# Reshaping a nanobody against a PqqD family chaperone

Let's begin with a glutamine. It sits on a helix of our target, a lasso peptide biosynthesis PqqD family chaperone from Bacillaceae, where it offers hydrogen bonds beside a largely hydrophobic surface. Every structure and binding outcome here is a prediction, with no laboratory measurement behind it.

Here is the target: MIIMSKTELNIDLNTTVSQTPGHIVSDMNGEKVMLSVANGKYYNLGAIGGDIWGYIQKPITIDSLVNNLLTKYEVSKLDCQEQVESFLRVLKKEGLINIE

And our starting nanobody: DVQLVESGGGLVQPGGSLRLSCAASGFTSSLGGMGWFRQAPGKEREFIGAINWKGGKTYYAISERGRFTISRDNSKNTLYLQMNSLRPEDTAVYYCAADKLLFPGFESEELFNYWGQGTLVTVSS

This is the structural model for those sequences.
């Protein structure tokens, strides 16, 4: 099975992301845990993943998402962007987000 | 800017124990988390577990059966993997991984941007 095309889709700062439906999120000791009814799975989003999930309730550009995270986390913009893009690719692979 | 060096690998008999170490350097204080992966011959790299660096919370792969324990020593910037009751199928190259942000619940190597060279563990009679 060739999986490279899904996990290697290019995402840039102008790309818009938003949640797909069918997922319920609860706070658990400062981290967010998701029950995806659509996927039949639980996901531990953690603290930062939970923040990202909250920011993408409505469509948002990756640039704006990264800028929001930089107000809370001490990382360079480049590092934050790189890691946000990696996380979003994983979420897309799991069917948890829309990319526009 | 981040460097990870694993140590502690070697030959061990079935049923034995081994502790791996991973020393981290080059972080400015923004280390988000570290974790362990392994790769057996001919297989894909497999998540073992990770630790949130600041808070010390550990996360283990769903398949993990409690034989492995992840810990850290903040004063030495060192991650540990304690492996007990080792079996021949645990033979693999063990990799330390790290990132400035930790996304623990997806067991994906794509979520770690810094990697060590690996240390070989062989479990054999």
């Amino acid at each position: 099975m060739i999986i490279m095309s899904k996990t290697e889709l290019n995402i840039d700062l102008n790309t818009t992301v938003s949640q797909t439906p069918g997922h319920i999120v609860s706070d658990m000791n400062g981290e967010k845990v998701m029950l995806s009814v659509a996927n039949g799975k639980y996901y531990n989003l953690g603290a930062i993943g939970g923040d990202i999930w909250g920011y993408i309730q409505k469509p948002i550009t990756i640039d704006s998402l990264v800028n929001n995270l930089l107000t809370k986390y001490e990382v360079s913009k480049l590092d934050c962007q790189e890691q946000v893009e990696s996380f979003l690719r994983v979420l897309k692979k799991e069917g948890l987000i829309n990319i526009e | 800017d981040v460097q990870l060096v694993e140590s502690g690998g070697g030959l061990v008999q079935p049923g034995g124990s081994l502790r791996l170490s991973c020393a981290a350097s080059g972080f400015t204080s923004s280390l988000g988390g570290m974790g362990w992966f392994r790769q057996a011959p001919g297989k894909e790299r497999e998540f073992i577990g990770a630790i949130n660096w600041k808070g010390g919370k550990t996360y283990y792969a769903i398949s993990e059966r409690g034989r492995f324990t992840i810990s850290r020593d903040n004063s030495k910037n060192t991650l540990y993997l304690q492996m007990n009751s080792l079996r021949p199928e645990d033979t693999a190259v063990y990799y330390c991984a790290a990132d400035k942000l930790l996304f623990p619940g997806f067991e994906s190597e794509e979520l770690f941007n810094y990697w060590g060279q690996g240390t070989l563990v062989t479990v054999s009679s």

We number each chain sequentially, without an antibody scheme, making that glutamine Q83. The nanobody's CDR3 loop covers it and the neighbouring surface, while CDR2 reaches target E31. Each candidate adds substitutions to the current lead, our best nanobody so far, and is judged against it.

## 1. S30->N and L102->D

Our opening candidate, S30->N with L102->D, is predicted to bind more weakly. In the starting nanobody, S30 of CDR1 grazes target E74, and L102 of CDR3 brushes target I48. The candidate has no reliable bound position, so its new contacts are unknown. Perhaps aspartate's charge sits poorly near hydrophobic I48. We keep the starting design.

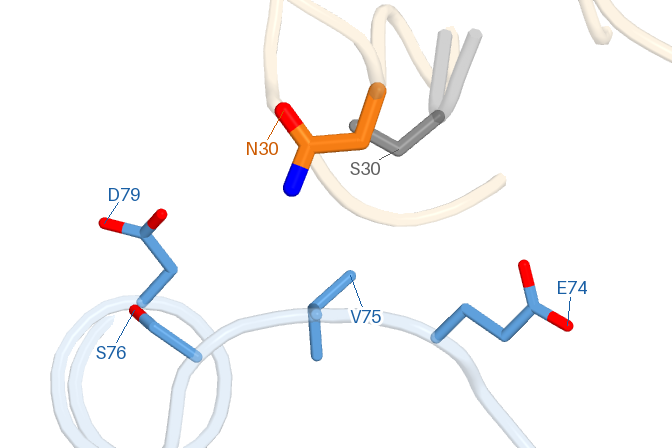
Binder S30->N, with the old side chain gray, the new one orange, and target E74, V75, S76 and D79 blue. These views use one predicted model apiece and draw its polar contacts as dashes; the text counts only contacts that most of the models share.

## 2. F103->N and N113->D

Together, F103->N and N113->D are predicted to be very harmful. Within CDR3, F103 nestles among target I48, G49, I52, Q83 and F87, whereas N113 only skims Q83. The new complex is uncertain, but trading a well-packed ring for a small polar amide seems the likelier cause.

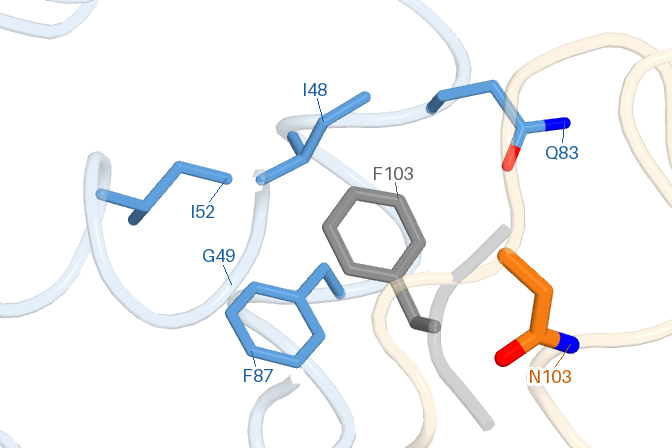
Binder F103->N among target I48, G49, I52, Q83 and F87.

## 3. K57->H and L111->S

With K57->H and L111->S, the nanobody is predicted to bind far more weakly. K57 in CDR2 forms a salt bridge with target E31, and L111 in CDR3 rests against target S86, F87 and V90. We cannot place the candidate confidently. Either change could matter, since histidine is mostly uncharged and serine lacks leucine's hydrophobic bulk.

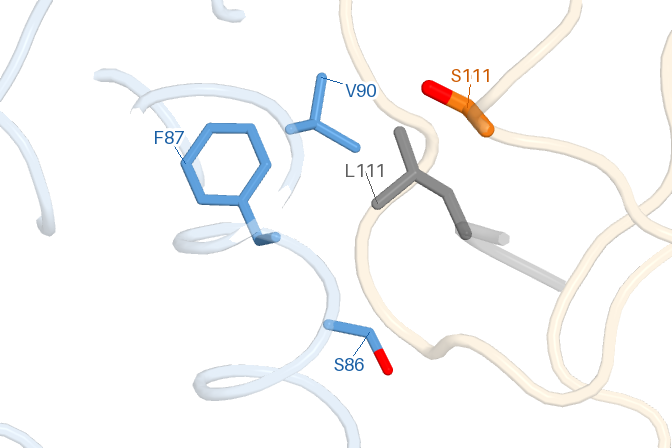
Binder L111->S beside target S86, F87 and V90.

## 4. G55->D and P104->G

Now take G55->D and P104->G, a pair predicted to be harmful. Neither G55 in CDR2 nor P104 in CDR3 touches the target consistently, and the candidate's placement is unclear, so contacts don't explain this. Loop shape might: glycine permits unusual backbone angles, while proline restricts motion.

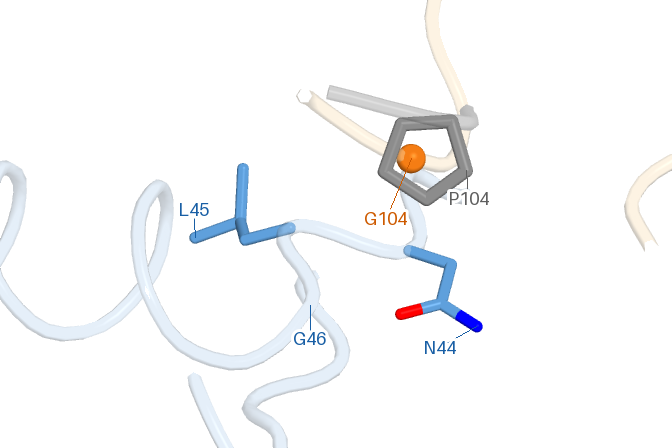
Binder P104->G near target N44, L45 and G46.

## 5. S30->K and L101->Y

The candidate carrying S30->K and L101->Y is predicted to bind much more weakly. Binder S30 is peripheral, but L101 in CDR3 lies against target I48, V75 and Q83, and its backbone hydrogen-bonds to Q83. No dependable arrangement emerges afterward. Tyrosine's hydroxyl may suit that spot poorly, though the lysine could contribute.

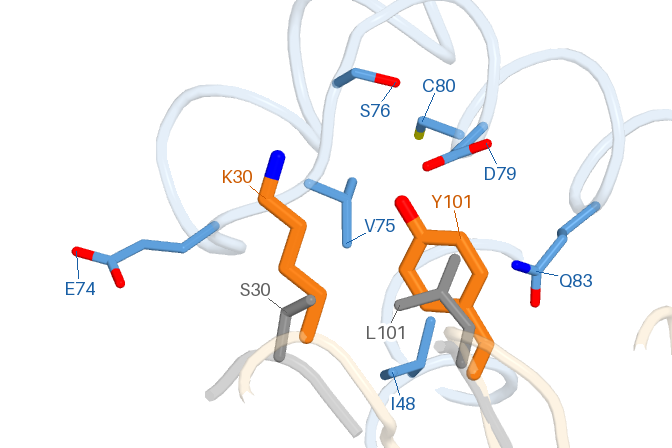
Binder L101->Y and S30->K, overlaid on the earlier design's pose, with target residues including I48, E74, V75 and Q83.

## 6. G105->H and F106->I

Combining G105->H with F106->I is predicted to be severely harmful. In the current lead's CDR3, G105 hydrogen-bonds to target N44, backbone to backbone, and F106 meets target Y43, L45, F87, V90, L91, E94 and L96. The new contacts are unresolved. Histidine might crowd the backbone pairing, and isoleucine probably cannot fill the ring's space.

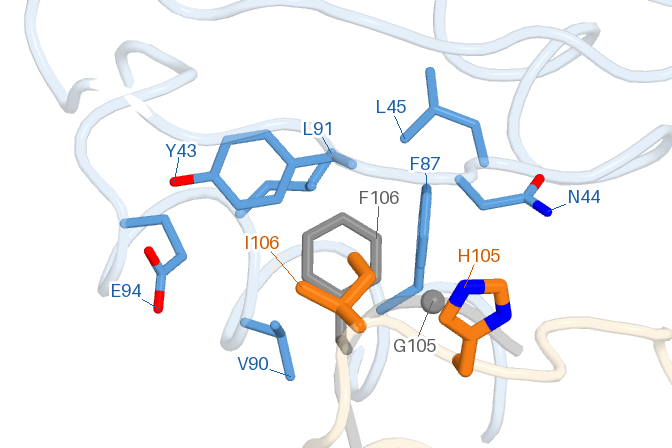
Binder F106->I and G105->H with target residues including Y43, N44, L45 and F87.

## 7. K100->T and L102->D

Make K100->T and L102->D, and the nanobody is predicted to bind more weakly. K100 in CDR3 leans on target D79 and forms a salt bridge that threonine cannot supply. Although the candidate's geometry is uncertain, removing a positive charge and adding a negative one plausibly suits this acidic edge badly.

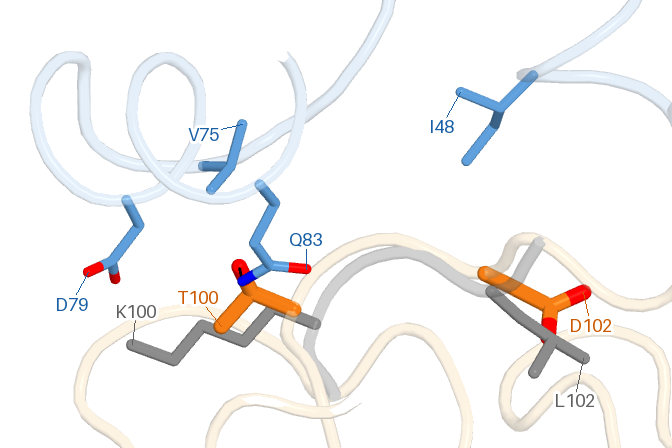
Binder K100->T and L102->D with target I48, V75, D79 and Q83.

## 8. N52->D and D99->T

Together, N52->D and D99->T are predicted to be helpful. Position 52 in CDR2 has no lasting target contact before or after. In CDR3, T99 keeps aspartate's hydrogen bond to target Q83 but loses its packing there, and binder Y59 stops packing against target E31. Those contacts don't explain the gain, though a neutral threonine may be easier to shield from water. Both substitutions enter the current lead.

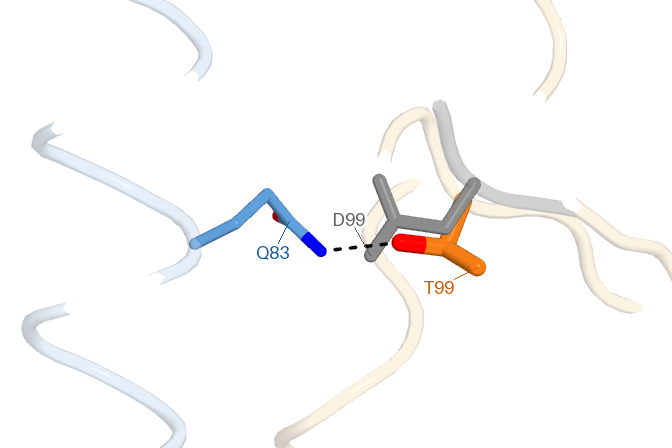
Binder D99->T beside target Q83.

## 9. F106->E and E110->I

With F106->E and E110->I, our candidate is predicted to bind far more weakly. Binder F106 sits among target Y43, L45, F87, V90 and L91, while E110, also in CDR3, touches V90 and forms a salt bridge with target K93. We get no trustworthy complex. Burying glutamate among hydrophobic residues is probably costly, and isoleucine cannot keep the salt bridge.

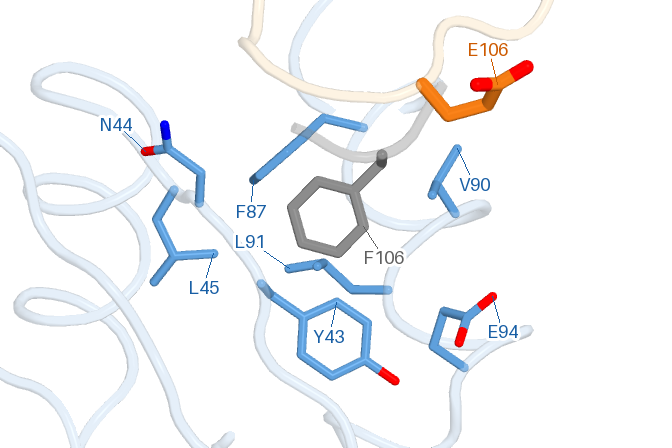
Binder F106->E with target residues including Y43, L45, F87, V90 and L91.

## 10. D52->S and L101->F

The pairing of D52->S and L101->F is predicted to be harmless, leaving binding about level. Binder position 52 still makes no regular contact. F101 preserves leucine's packing against target I48, C80 and Q83 and its backbone hydrogen bond, and also reaches target V75. So a ring can apparently fit here. Without a clear gain, the current lead keeps D52 and L101.

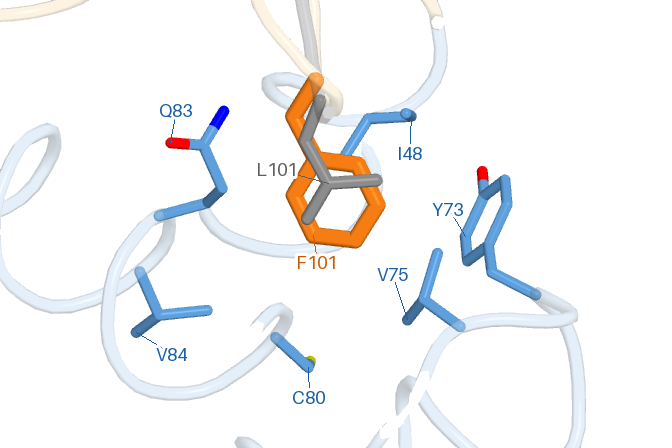
Binder L101->F with target residues including I48, V75, C80 and Q83.

## 11. L101->Y and F106->I

Bringing L101->Y and F106->I together is predicted to be very harmful. This alters binder packing both near target I48 and near target Y43, and leaves the bound position in doubt. Each substitution appears in an earlier large setback, but never alone, so we cannot divide the blame.

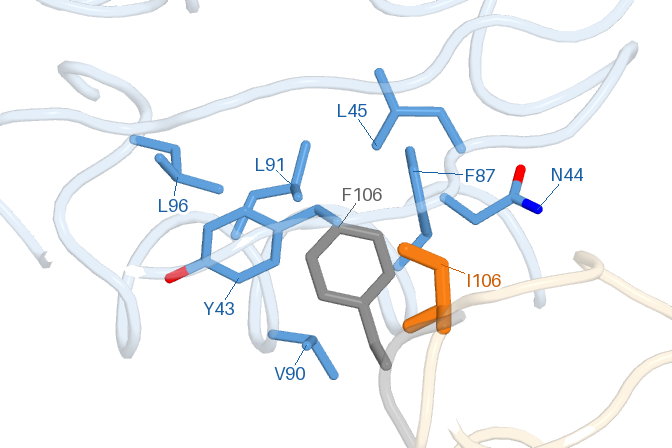
Binder F106->I with target residues including Y43, L45, F87 and L96.

## 12. T99->P and L101->Q

Given T99->P and L101->Q, the nanobody is predicted to bind much more weakly. Both original residues hydrogen-bond to target Q83; where their replacements settle is unclear. Proline has no hydrogen-bond donor and may bend the loop, while glutamine brings a polar amide toward target I48 and C80.

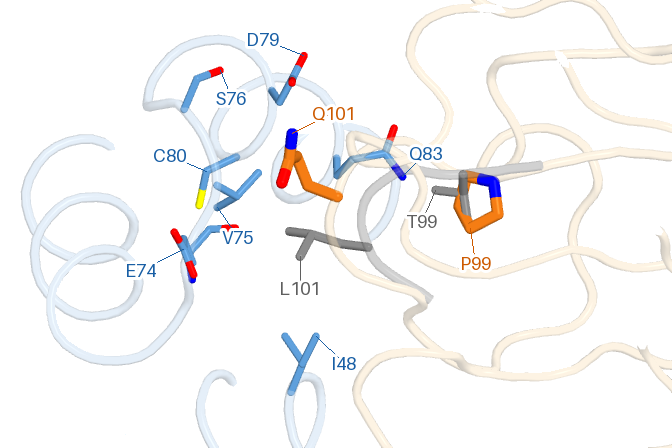
Binder L101->Q and T99->P, overlaid on the earlier design's pose, with target residues including I48, C80 and Q83.

## 13. L101->V and F103->G

Consider L101->V with F103->G, which is predicted to be strongly harmful. In the current lead, L101 and F103 both press against target I48 and Q83. Valine is shorter than leucine and glycine has no side chain, so this surface probably loses much of its cover, although the candidate cannot be positioned reliably.

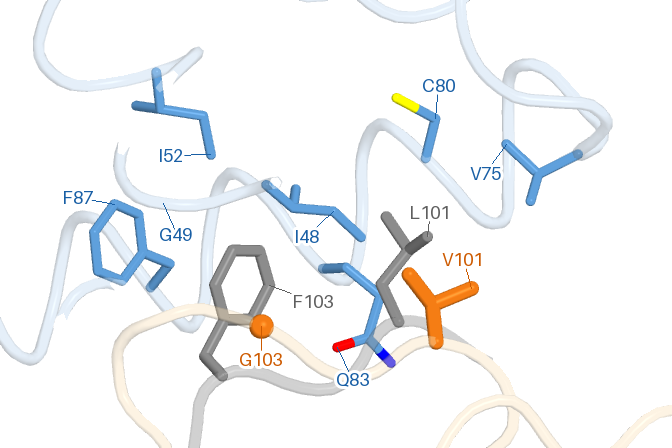
Binder L101->V and F103->G with target residues including I48, I52, Q83 and F87.

## 14. K54->R and L102->F

The candidate carrying K54->R and L102->F is predicted to bind more tightly. In CDR2, K54 has no stable partner, whereas R54 just reaches target E74. Binder F102 brushes target I48, as leucine does. Such faint contacts explain little: arginine may add some charge attraction, or phenylalanine may steady the loop. We carry both forward.

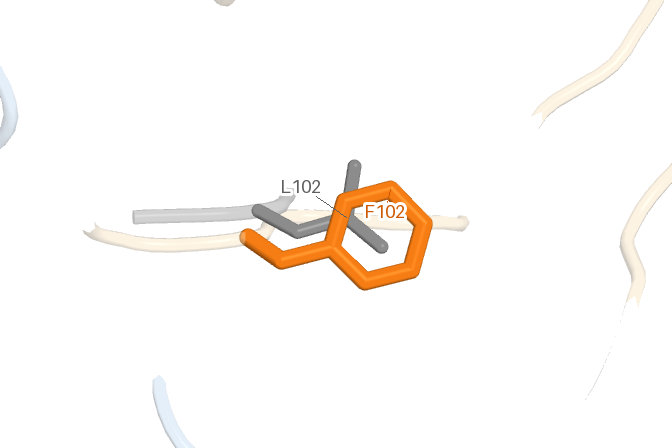
Binder L102->F, with no target residue close enough to be drawn.

## 15. K57->N and L101->H

Introducing K57->N alongside L101->H is predicted to be highly harmful. Asparagine lacks the charge for the salt bridge to target E31, and histidine is more polar than the leucine lying against target I48 and C80. Either could be responsible, and we have no convincing bound structure to consult.

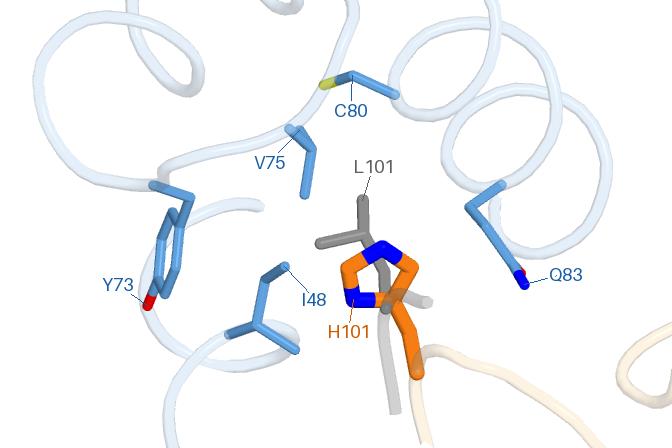
Binder L101->H with target I48, Y73, V75, C80 and Q83.

## 16. T99->Y and L101->I

With T99->Y and L101->I, the nanobody is predicted to bind far more weakly. Y99 merely grazes target Q83, losing threonine's hydrogen bond. I101 still meets target I48 and Q83, but loses the C80 contact and the backbone hydrogen bond. Farther away, binder K57 and Y59 lose their bonds to target E31, suggesting that tyrosine's bulk or isoleucine's branching shifts the nanobody. The current lead stands.

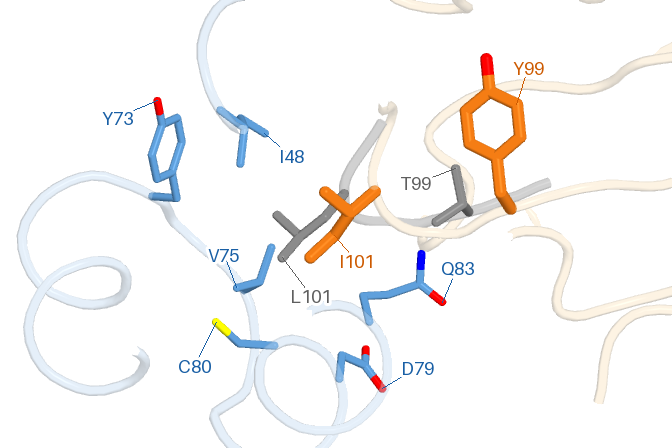
Binder L101->I and T99->Y with target residues including I48, C80 and Q83.

## What this target wants

Our best design carries N52->D, K54->R, D99->T and L102->F. It is predicted to bind far more tightly than the starting nanobody, with moderate confidence in the modelled interface.

Here is its sequence: DVQLVESGGGLVQPGGSLRLSCAASGFTSSLGGMGWFRQAPGKEREFIGAIDWRGGKTYYAISERGRFTISRDNSKNTLYLQMNSLRPEDTAVYYCAATKLFFPGFESEELFNYWGQGTLVTVSS

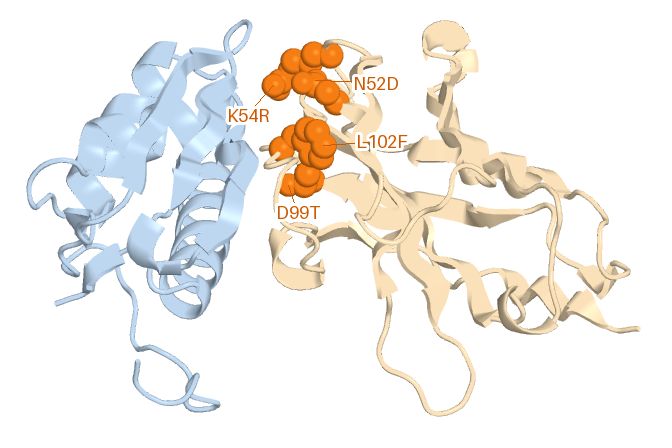
The whole final complex, with the target pale blue, the binder pale orange and side chains that differ from the start as orange spheres.

Because the substitutions come in pairs, our lessons about single positions are inferences. The predictions favor a hydrophobic CDR3 core: phenylalanines at 103 and 106 and leucine at 111 around target F87, with leucine or phenylalanine at 101 against target I48.

They also favor polar partners around that core. In the final model, target Q83 hydrogen-bonds with binder T99, N113 and the backbones of L101 and L111. Binder G105 pairs with target N44, next to P104 resting on target G46. At the rim, binder K57 and Y59 engage target E31, while binder K100 and E110 form salt bridges with target D79 and R89, respectively.

The predicted gains come from lightly engaged binder positions and from a change that preserves a hydrogen bond to Q83. So the predictions favor exploring there, while avoiding smaller or polar side chains in the core, aspartate at 102, proline or tyrosine at 99, changes to P104 and G105, and loss of the salt-bridging lysines.